The target is ThiS from Desulfosarcina, a small sulfur carrier protein in thiamine biosynthesis. The site is mostly loops, with contributions from a strand and helices, and the binder is a 126-residue nanobody.

Target sequence: MIEIILNDLPQQVPANTSLEALIRDLGEADPDLIVELNGRFVYARDYATTFVTAGDRLEFINPNFGG

Starting nanobody: QVQLVESGGGLVQAGGSLRLSCAVSGRISSIWLVGWFRQAPGKEREFVAGILWSSATTYVADSAKGRFTISRDNAKNSVYLQMDSLKPEDTALYYCAADTNDTGIITFATSRMDYWGQGTQVTVSS

Structure prediction before any mutation:
């Protein structure tokens, strides 16, 4: 297990967790989700190949689209 | 500049195994990530497995988990891809690639990799 900062809160995740796996396991279903890792935008096509490490700062941003 | 040369490809029966090698040379102290990618005919190049150069921490795509293992020889500047339980859908040209930009983000996107080898063909027959 490693610790990351997710939306300003500590989160324990398995080592070598991809962003895709994390998004799935946390139940983020918004197709317009914006992901920033260490202050950098991550394209949705890269989620499966982008991995978190200890101390990473991850932000999930859910744009408000319709109701 | 970094140079990568793949070897070890070939023809193998389904269920068989191959070990690919990637010999890395040049300015190896600048390397941040090394990854294996593959491209089947008519498809885009996709990530298979990768390694964080400094710690030798490994990362494997979901399609290869449980079947492929990436490793680095710390005494050599070589990265290996052990491929077991091969399936015909693993048939592709396999590339070794390096990213020399430590951005603090571990991503094996084809657009991020600075240096590419020429590729080695893997063909898995049924």
């Amino acid at each position: 297990m490693i610790e990351i900062i997710l939306n300003d809160l500590p989160q324990q995740v398995p080592a070598n967790t991809s962003l895709e796996a994390l998004i799935r396991d946390l139940g983020e279903a918004d197709p317009d989700l914006i992901v920033e890792l260490n202050g950098r935008f991550v394209y949705a096509r890269d989620y499966a190949t982008t991995f978190v490490t200890a101390g990473d700062r991850l932000e999930f941003i859910n744009p408000n689209f319709g109701g | 500049q970094v140079q990568l040369v793949e070897s070890g490809g070939g023809l193998v029966q389904a269920g068989g195994s191959l070990r690919l090698s990637c010999a890395v040379s040049g300015r190896i102290s600048s390397i941040w990530l090394v990854g294996w990618f593959r491209q089947a005919p008519g498809k885009e190049r996709e990530f298979v497995a990768g390694i964080l150069w400094s710690s030798a921490t490994t990362y494997v795509a979901d399609s290869a988990k449980g079947r492929f293992t990436i490793s680095r020889d710390n005494a050599k500047n070589s990265v290996y891809l052990q491929m077991d339980s091969l399936k015909p859908e693993d048939t592709a040209l396999y590339y070794c690639a390096a990213d020399t930009n430590d951005t603090g983000i571990i991503t094996f996107a084809t657009s991020r990799m600075d240096y590419w080898g020429q590729g080695t063909q893997v063909t898995v027959s049924s």

Numbering runs sequentially along each chain, without an antibody scheme. All structures and binding effects here are computed predictions, not laboratory measurements.

The nanobody's CDR3 loop makes most of the starting contacts, meeting target residues L37, N38, R40, T49, T50 and F51. Y59 in CDR2 rests against the target's N16 and F51, and framework residue F47 against its T49 and F51. Each round mutates the baseline, meaning the best design so far.

Problem: In CDR3, I106 and F108 form backbone-to-backbone hydrogen bonds with target F51 and T49 respectively, and F108 also leans on F51. If the baseline acquires I106V and F108H, which way does binding move?

Solution: Sharply downward, the prediction says. The nanobody can no longer be placed reliably on the target. A polar histidine may be a poor partner for F51, though this round cannot separate the mutations.

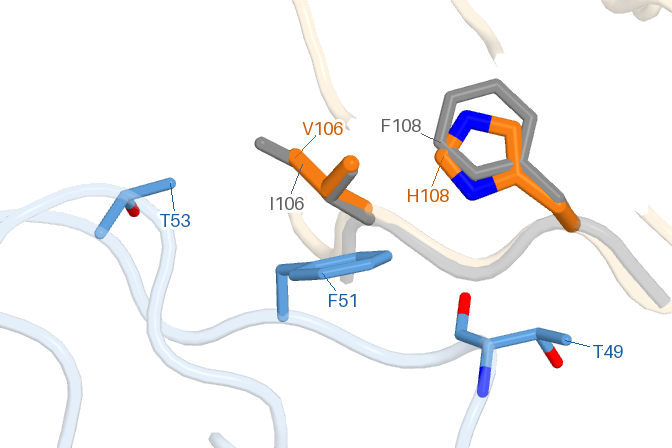
I106V and F108H beside target T49, F51 and T53, with old side chains gray, new ones orange and target residues blue. Dashes in these pictures mark polar contacts in a single prediction; only those that persist from model to model count as bonds in the text.

Problem: Y59 touches target N16 and F51, while T107 in CDR3 contacts and hydrogen-bonds to target T50. Does a variant with Y59F and T107K retain, exceed or fall short of the baseline's binding?

Solution: It roughly retains the predicted binding, so the baseline stays. F59 lies against target F51 and T53, and K107 trades T50 for a salt bridge with target D46. The new contacts may offset the lost ones.

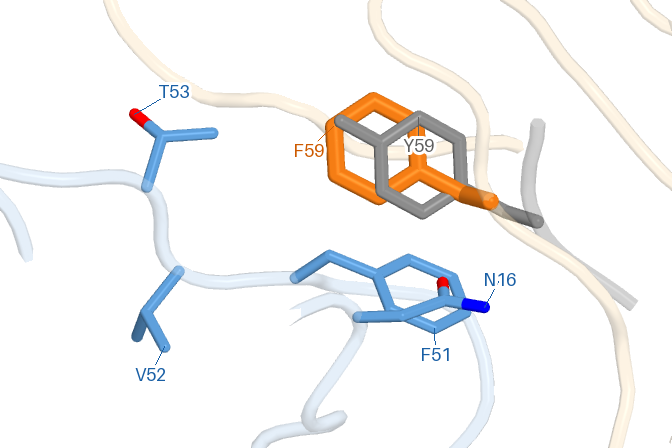
Y59F with target N16, F51, V52 and T53.

Problem: A109 in CDR3 only grazes target D46 and T49, and Y59 sits against N16 and F51. Would Y59H with A109T be worth keeping?

Solution: No, predicted binding declines. H59 hydrogen-bonds to N16 and still meets F51, while T109 presses on D46. These reasonable-looking contacts do not explain the decline.

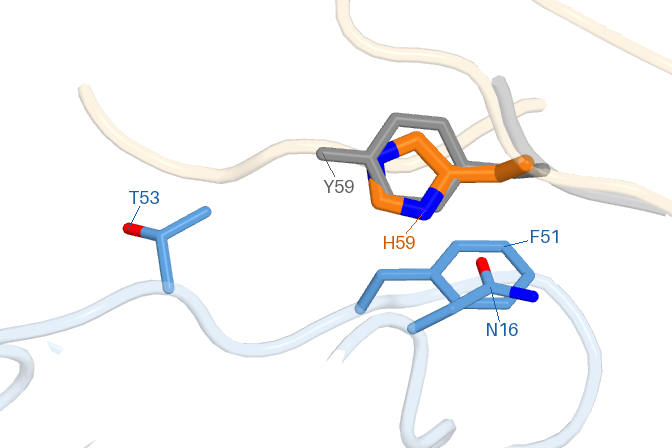
Y59H with target N16, F51 and T53.

Problem: Neither D99 nor R112 in CDR3 has a lasting contact with the target. Do D99L and R112E tend to improve or spoil binding?

Solution: They improve it in the model, and both join the baseline. L99 stays clear of the target, E112 brushes target R40, and the nanobody's A109 settles against target D46. Swapping a positive charge for a negative one near an arginine plausibly helps, although L99 could also influence the loop's shape.

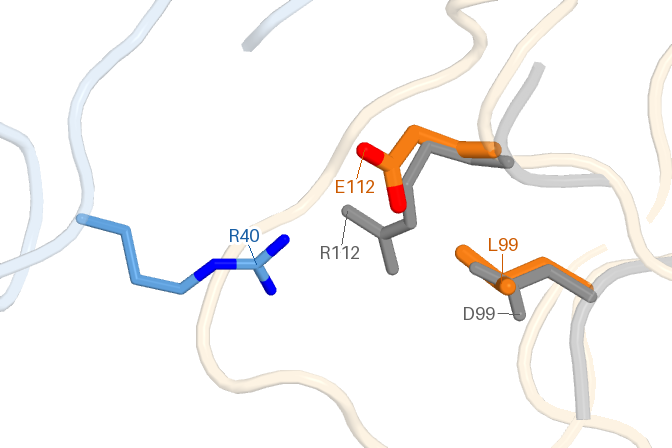
R112E and D99L, shown with target R40.

Problem: W32 in CDR1 and T110 in CDR3 make no consistent target contact. With W32Y and T110V, where does binding go?

Solution: Upward, by prediction, and both mutations are carried forward. Neither new residue engages the target, so direct contacts leave the gain unexplained. An effect on how the loops sit is one possibility.

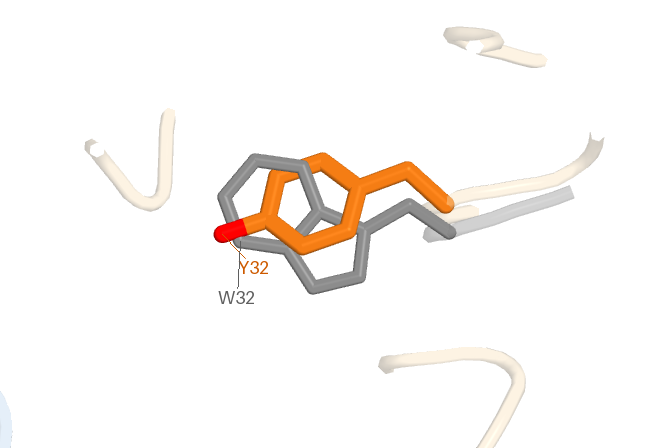
W32Y, with no target residue close enough to draw.

Problem: The backbone of T58 in CDR2 now hydrogen-bonds to target N16, and Y59 contacts N16 and F51. Does T58P with Y59T match, beat or trail the baseline?

Solution: It trails in predicted binding and is dropped. P58 only skims N16, and T59 keeps F51 alone. Proline restricts the backbone and threonine has less reach than tyrosine, so either could loosen the hold on N16.

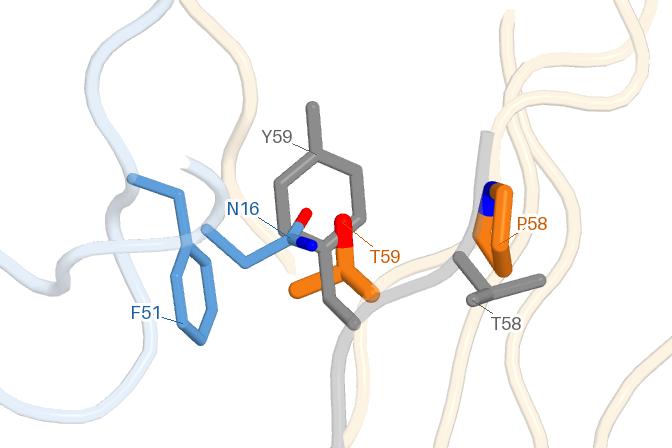
Y59T and T58P with target N16 and F51.

Problem: In CDR3, T103 now has a backbone hydrogen bond to target R40, while A109 has one to target T49 and touches D46. Would T103S and A109L be worth adopting?

Solution: No, modelled binding falls steeply. S103 hardly reaches R40, L109 still meets D46, and both hydrogen bonds disappear. New contacts from I106 to target F51 and from T107 to the backbone of target T49 do not make up the difference. The bulkier leucine may shift the loop, though serine could share the blame.

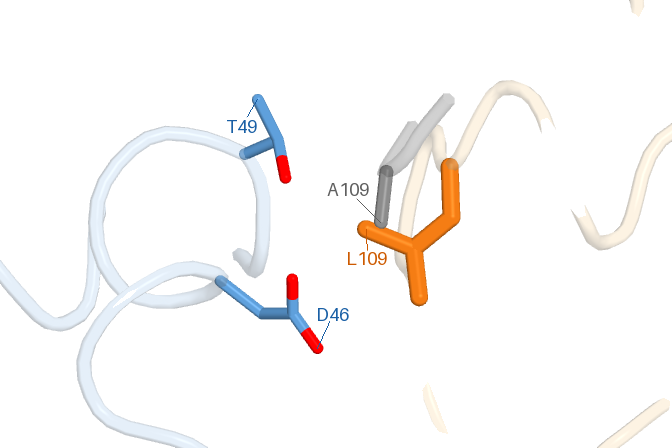
A109L with target D46 and T49.

Problem: I105 in CDR3 nestles against target L37 and R40, while F108 pairs with the backbone of target T49 and touches F51. Do I105R and F108L help or harm binding?

Solution: They are predicted to harm it badly, and no trustworthy bound arrangement emerges. Arginine would bring positive charge next to R40 and the oily L37, while leucine removes an aromatic partner for F51. Either could be costly.

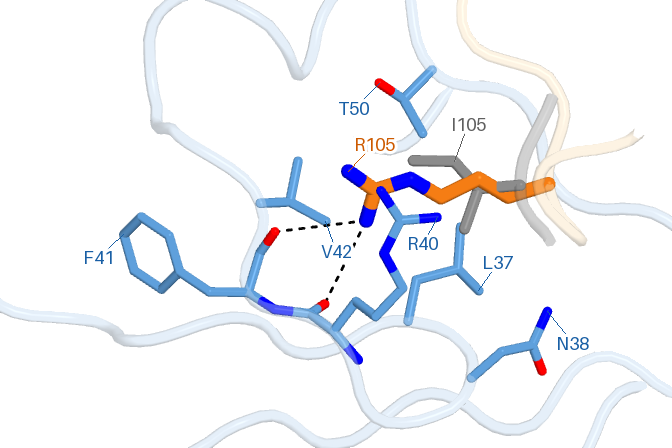
I105R with target residues including L37, N38, R40 and T50.

Problem: I28 in CDR1 and L52 in CDR2 have no stable contact with the target. Does a variant with I28T and L52D retain, exceed or fall short of the baseline's binding?

Solution: It exceeds it in the model and becomes the baseline. Neither new residue settles on the target. Elsewhere, I106 gains side contact with target F51, and A109 loses its hydrogen bond to target T49. This hints at a repositioned CDR3, but the cause of the gain is unclear.

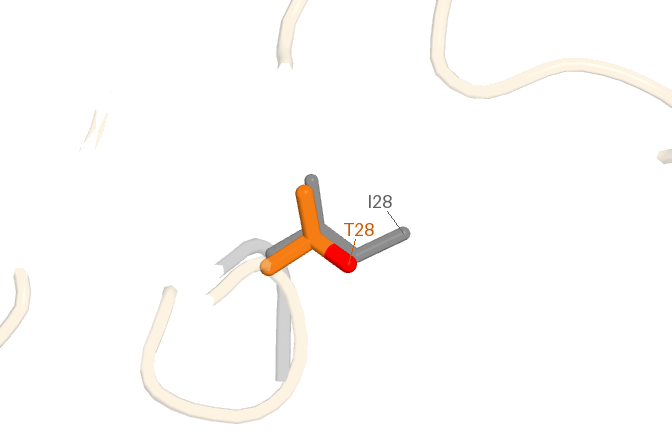
I28T, with no target residue near enough to show.

Problem: T58 now just brushes target N16, and Y59 still lies on N16 and F51. Suppose the baseline takes on T58F and Y59K: which way does binding move?

Solution: Far downward, according to the model. F58 scarcely meets N16, while K59 keeps both partners and adds a hydrogen bond to N16. The contacts alone do not account for the loss, but a flexible, charged lysine may cover F51 less well than a flat ring.

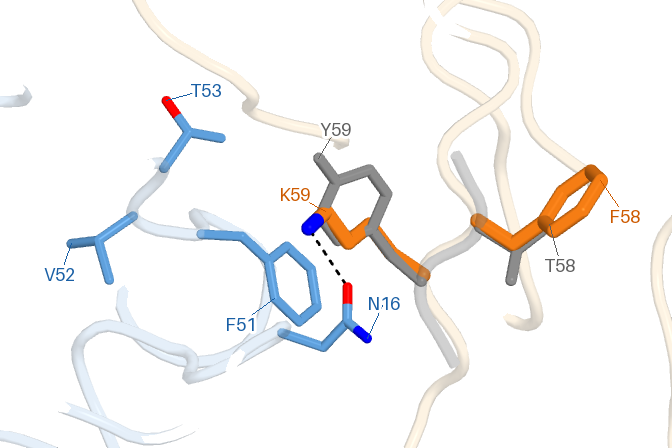
Y59K and T58F with target N16, F51, V52 and T53.

Problem: G104 in CDR3 hydrogen-bonds through its backbone to target N38, and I106 both pairs with and rests on target F51. Are G104N and I106V worth keeping?

Solution: Not especially, as predicted binding barely changes, and the baseline stands. Both backbone interactions survive, and V106 and Y59 also reach target T53. Backbone bonds can tolerate a change of side chain, which may explain the result. Valine's acceptance here also points to F108H as the likelier problem in the first round, although the baseline has since changed.

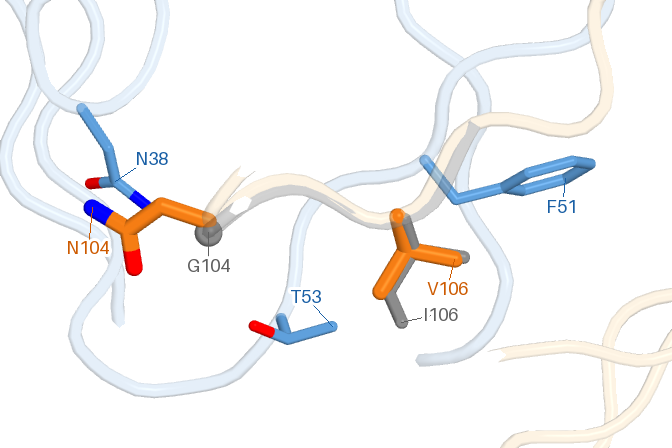
I106V and G104N with target N38, F51 and T53.

Problem: G104 bonds to target N38, and T107 sits on target T50 with a hydrogen bond. Do G104T and T107W tend to improve or spoil binding?

Solution: They are expected to spoil it. T104 keeps the backbone bond, while W107 spreads across target R40 and T50 without the hydrogen bond. Tryptophan may be too bulky here, or the branched threonine may strain the loop at 104.

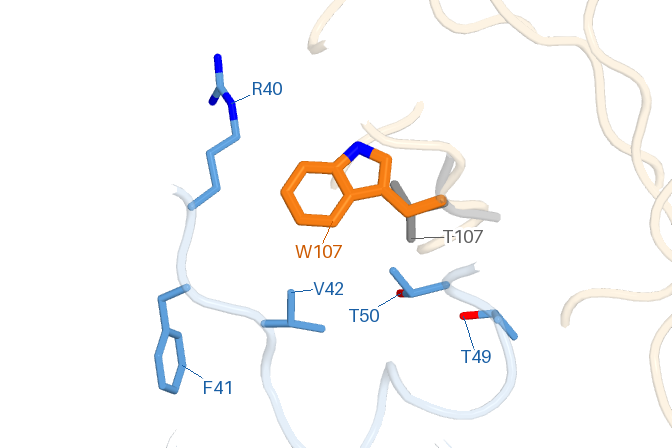
T107W with target R40, F41, V42, T49 and T50.

Problem: I105 fits against target L37 and R40, next to the bond from G104 to target N38. Does G104L with I105V equal, surpass or fall short of the baseline?

Solution: It falls short in computed binding. Both positions keep their partners, so the contacts offer no clear cause. Valine may fill the space beside L37 less completely, or leucine may be awkward in place of glycine.

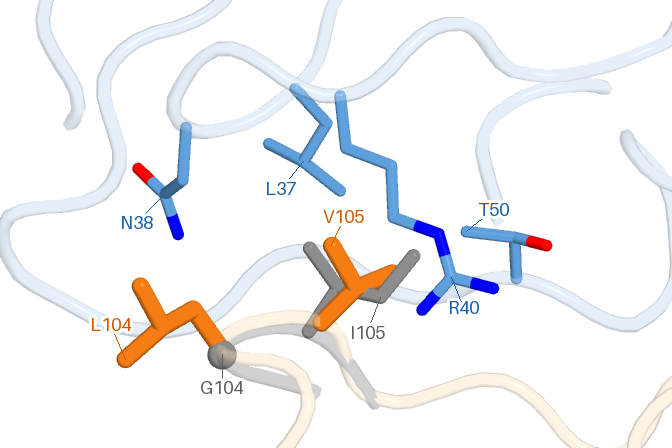
I105V and G104L with target L37, N38, R40 and T50.

Problem: T57 in CDR2 makes only glancing contact with target N16, and I105 lies against L37 and R40. Where would T57I and I105L send binding?

Solution: Downward, the model suggests. I57 remains at the fringe of N16, and L105 still meets L37 and R40. Leucine matches isoleucine in size but branches differently, so shape may matter at 105, though T57I could also contribute.

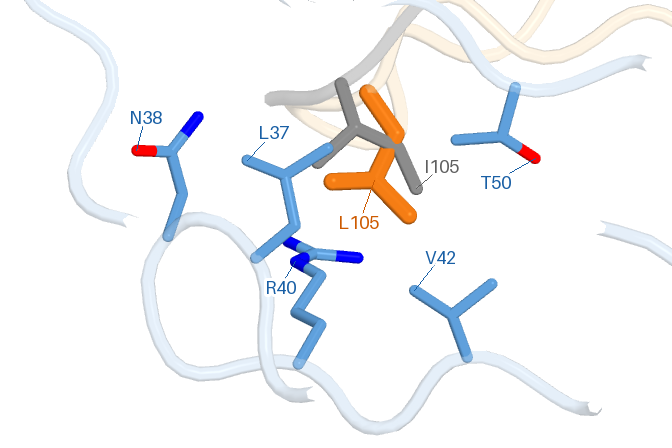
I105L with target L37, N38, R40, V42 and T50.

Problem: I105 contacts target L37 and R40, and T107 hydrogen-bonds to target T50. Would I105K and T107L earn a place in the design?

Solution: No, predicted binding drops a long way. K105 makes only faint contact with target L37 and F41. L107 touches target D46, T49 and T50 but lacks the hydrogen bond, and A109 comes away from D46. Repulsion between lysine and R40 is a plausible cause, perhaps compounded by the missing hydroxyl at 107.

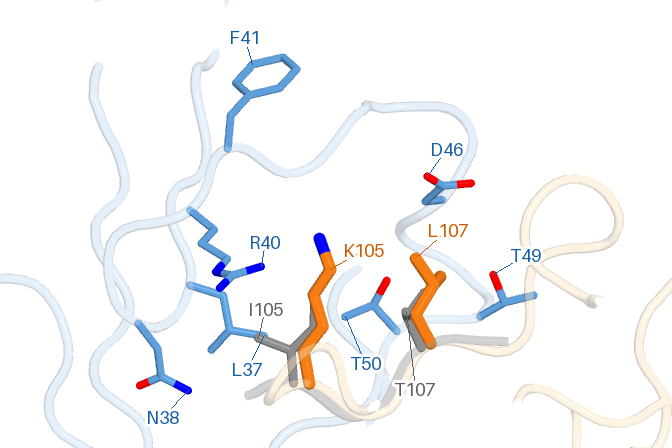
I105K and T107L with target residues including L37, R40, D46 and T50.

Problem: T103 now rests on target R40, while F108 pairs with the backbone of target T49 and leans on F51. Do T103D and F108Q strengthen or weaken binding?

Solution: They are predicted to weaken it greatly, leaving the nanobody's placement uncertain. Aspartate looks like a natural partner for R40, so suspicion falls on the lost phenylalanine. Every replacement of F108 ends this way, although none is tested alone.

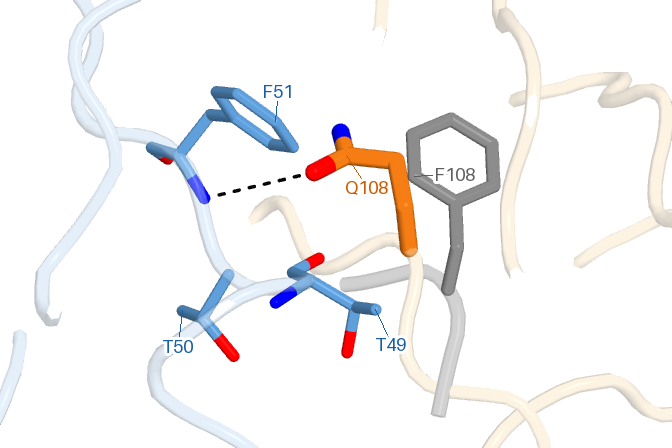
F108Q with target T49, T50 and F51.

The best design overall comes from the ninth round and carries I28T, W32Y, L52D, D99L, T110V and R112E. Its predicted binding is far better than the starting design's, and its interface is modelled with confidence.

Final nanobody: QVQLVESGGGLVQAGGSLRLSCAVSGRTSSIYLVGWFRQAPGKEREFVAGIDWSSATTYVADSAKGRFTISRDNAKNSVYLQMDSLKPEDTALYYCAALTNDTGIITFAVSEMDYWGQGTQVTVSS

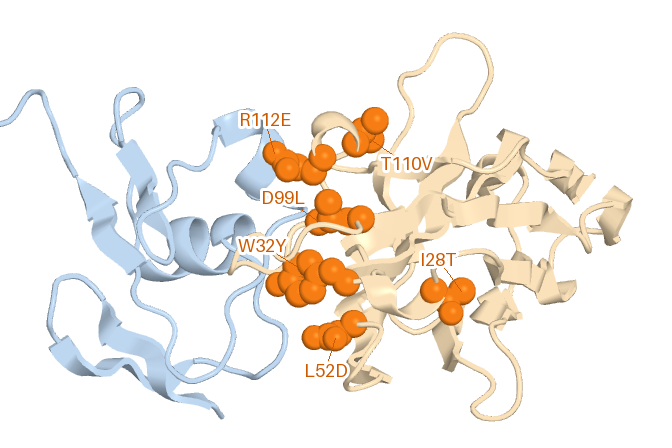
The final complex, with the target pale blue, the nanobody pale orange and side chains that differ from the start as orange spheres.

The predictions favor a binder built around CDR3 positions 103 to 109, whose backbone hydrogen-bonds to target N38, T49 and F51. Within that stretch they prefer isoleucine at 105 against target L37 and R40, and phenylalanine at 108 against F51. Threonine suits 103 and 107, beside target R40 and T50 respectively, and a small alanine suits 109, beside target D46. Tyrosine or phenylalanine at 59 joins the unmutated F47 in surrounding target F51 with aromatic rings. Asparagine at 104, valine at 106 and lysine at 107 appear tolerable in the pairs tried.

The predicted gains all come from positions that initially lack firm target contact. Of these, only E112 ends up with a clear partner, forming a salt bridge with target R40, which suggests that negative charge is welcome there. The predictions argue most strongly against positive charge at 105 and against replacing F108, and they also discourage histidine, threonine or lysine at 59, large hydrophobic residues at 107 and added bulk at 109. Because the mutations come in pairs, each single-position preference remains an inference.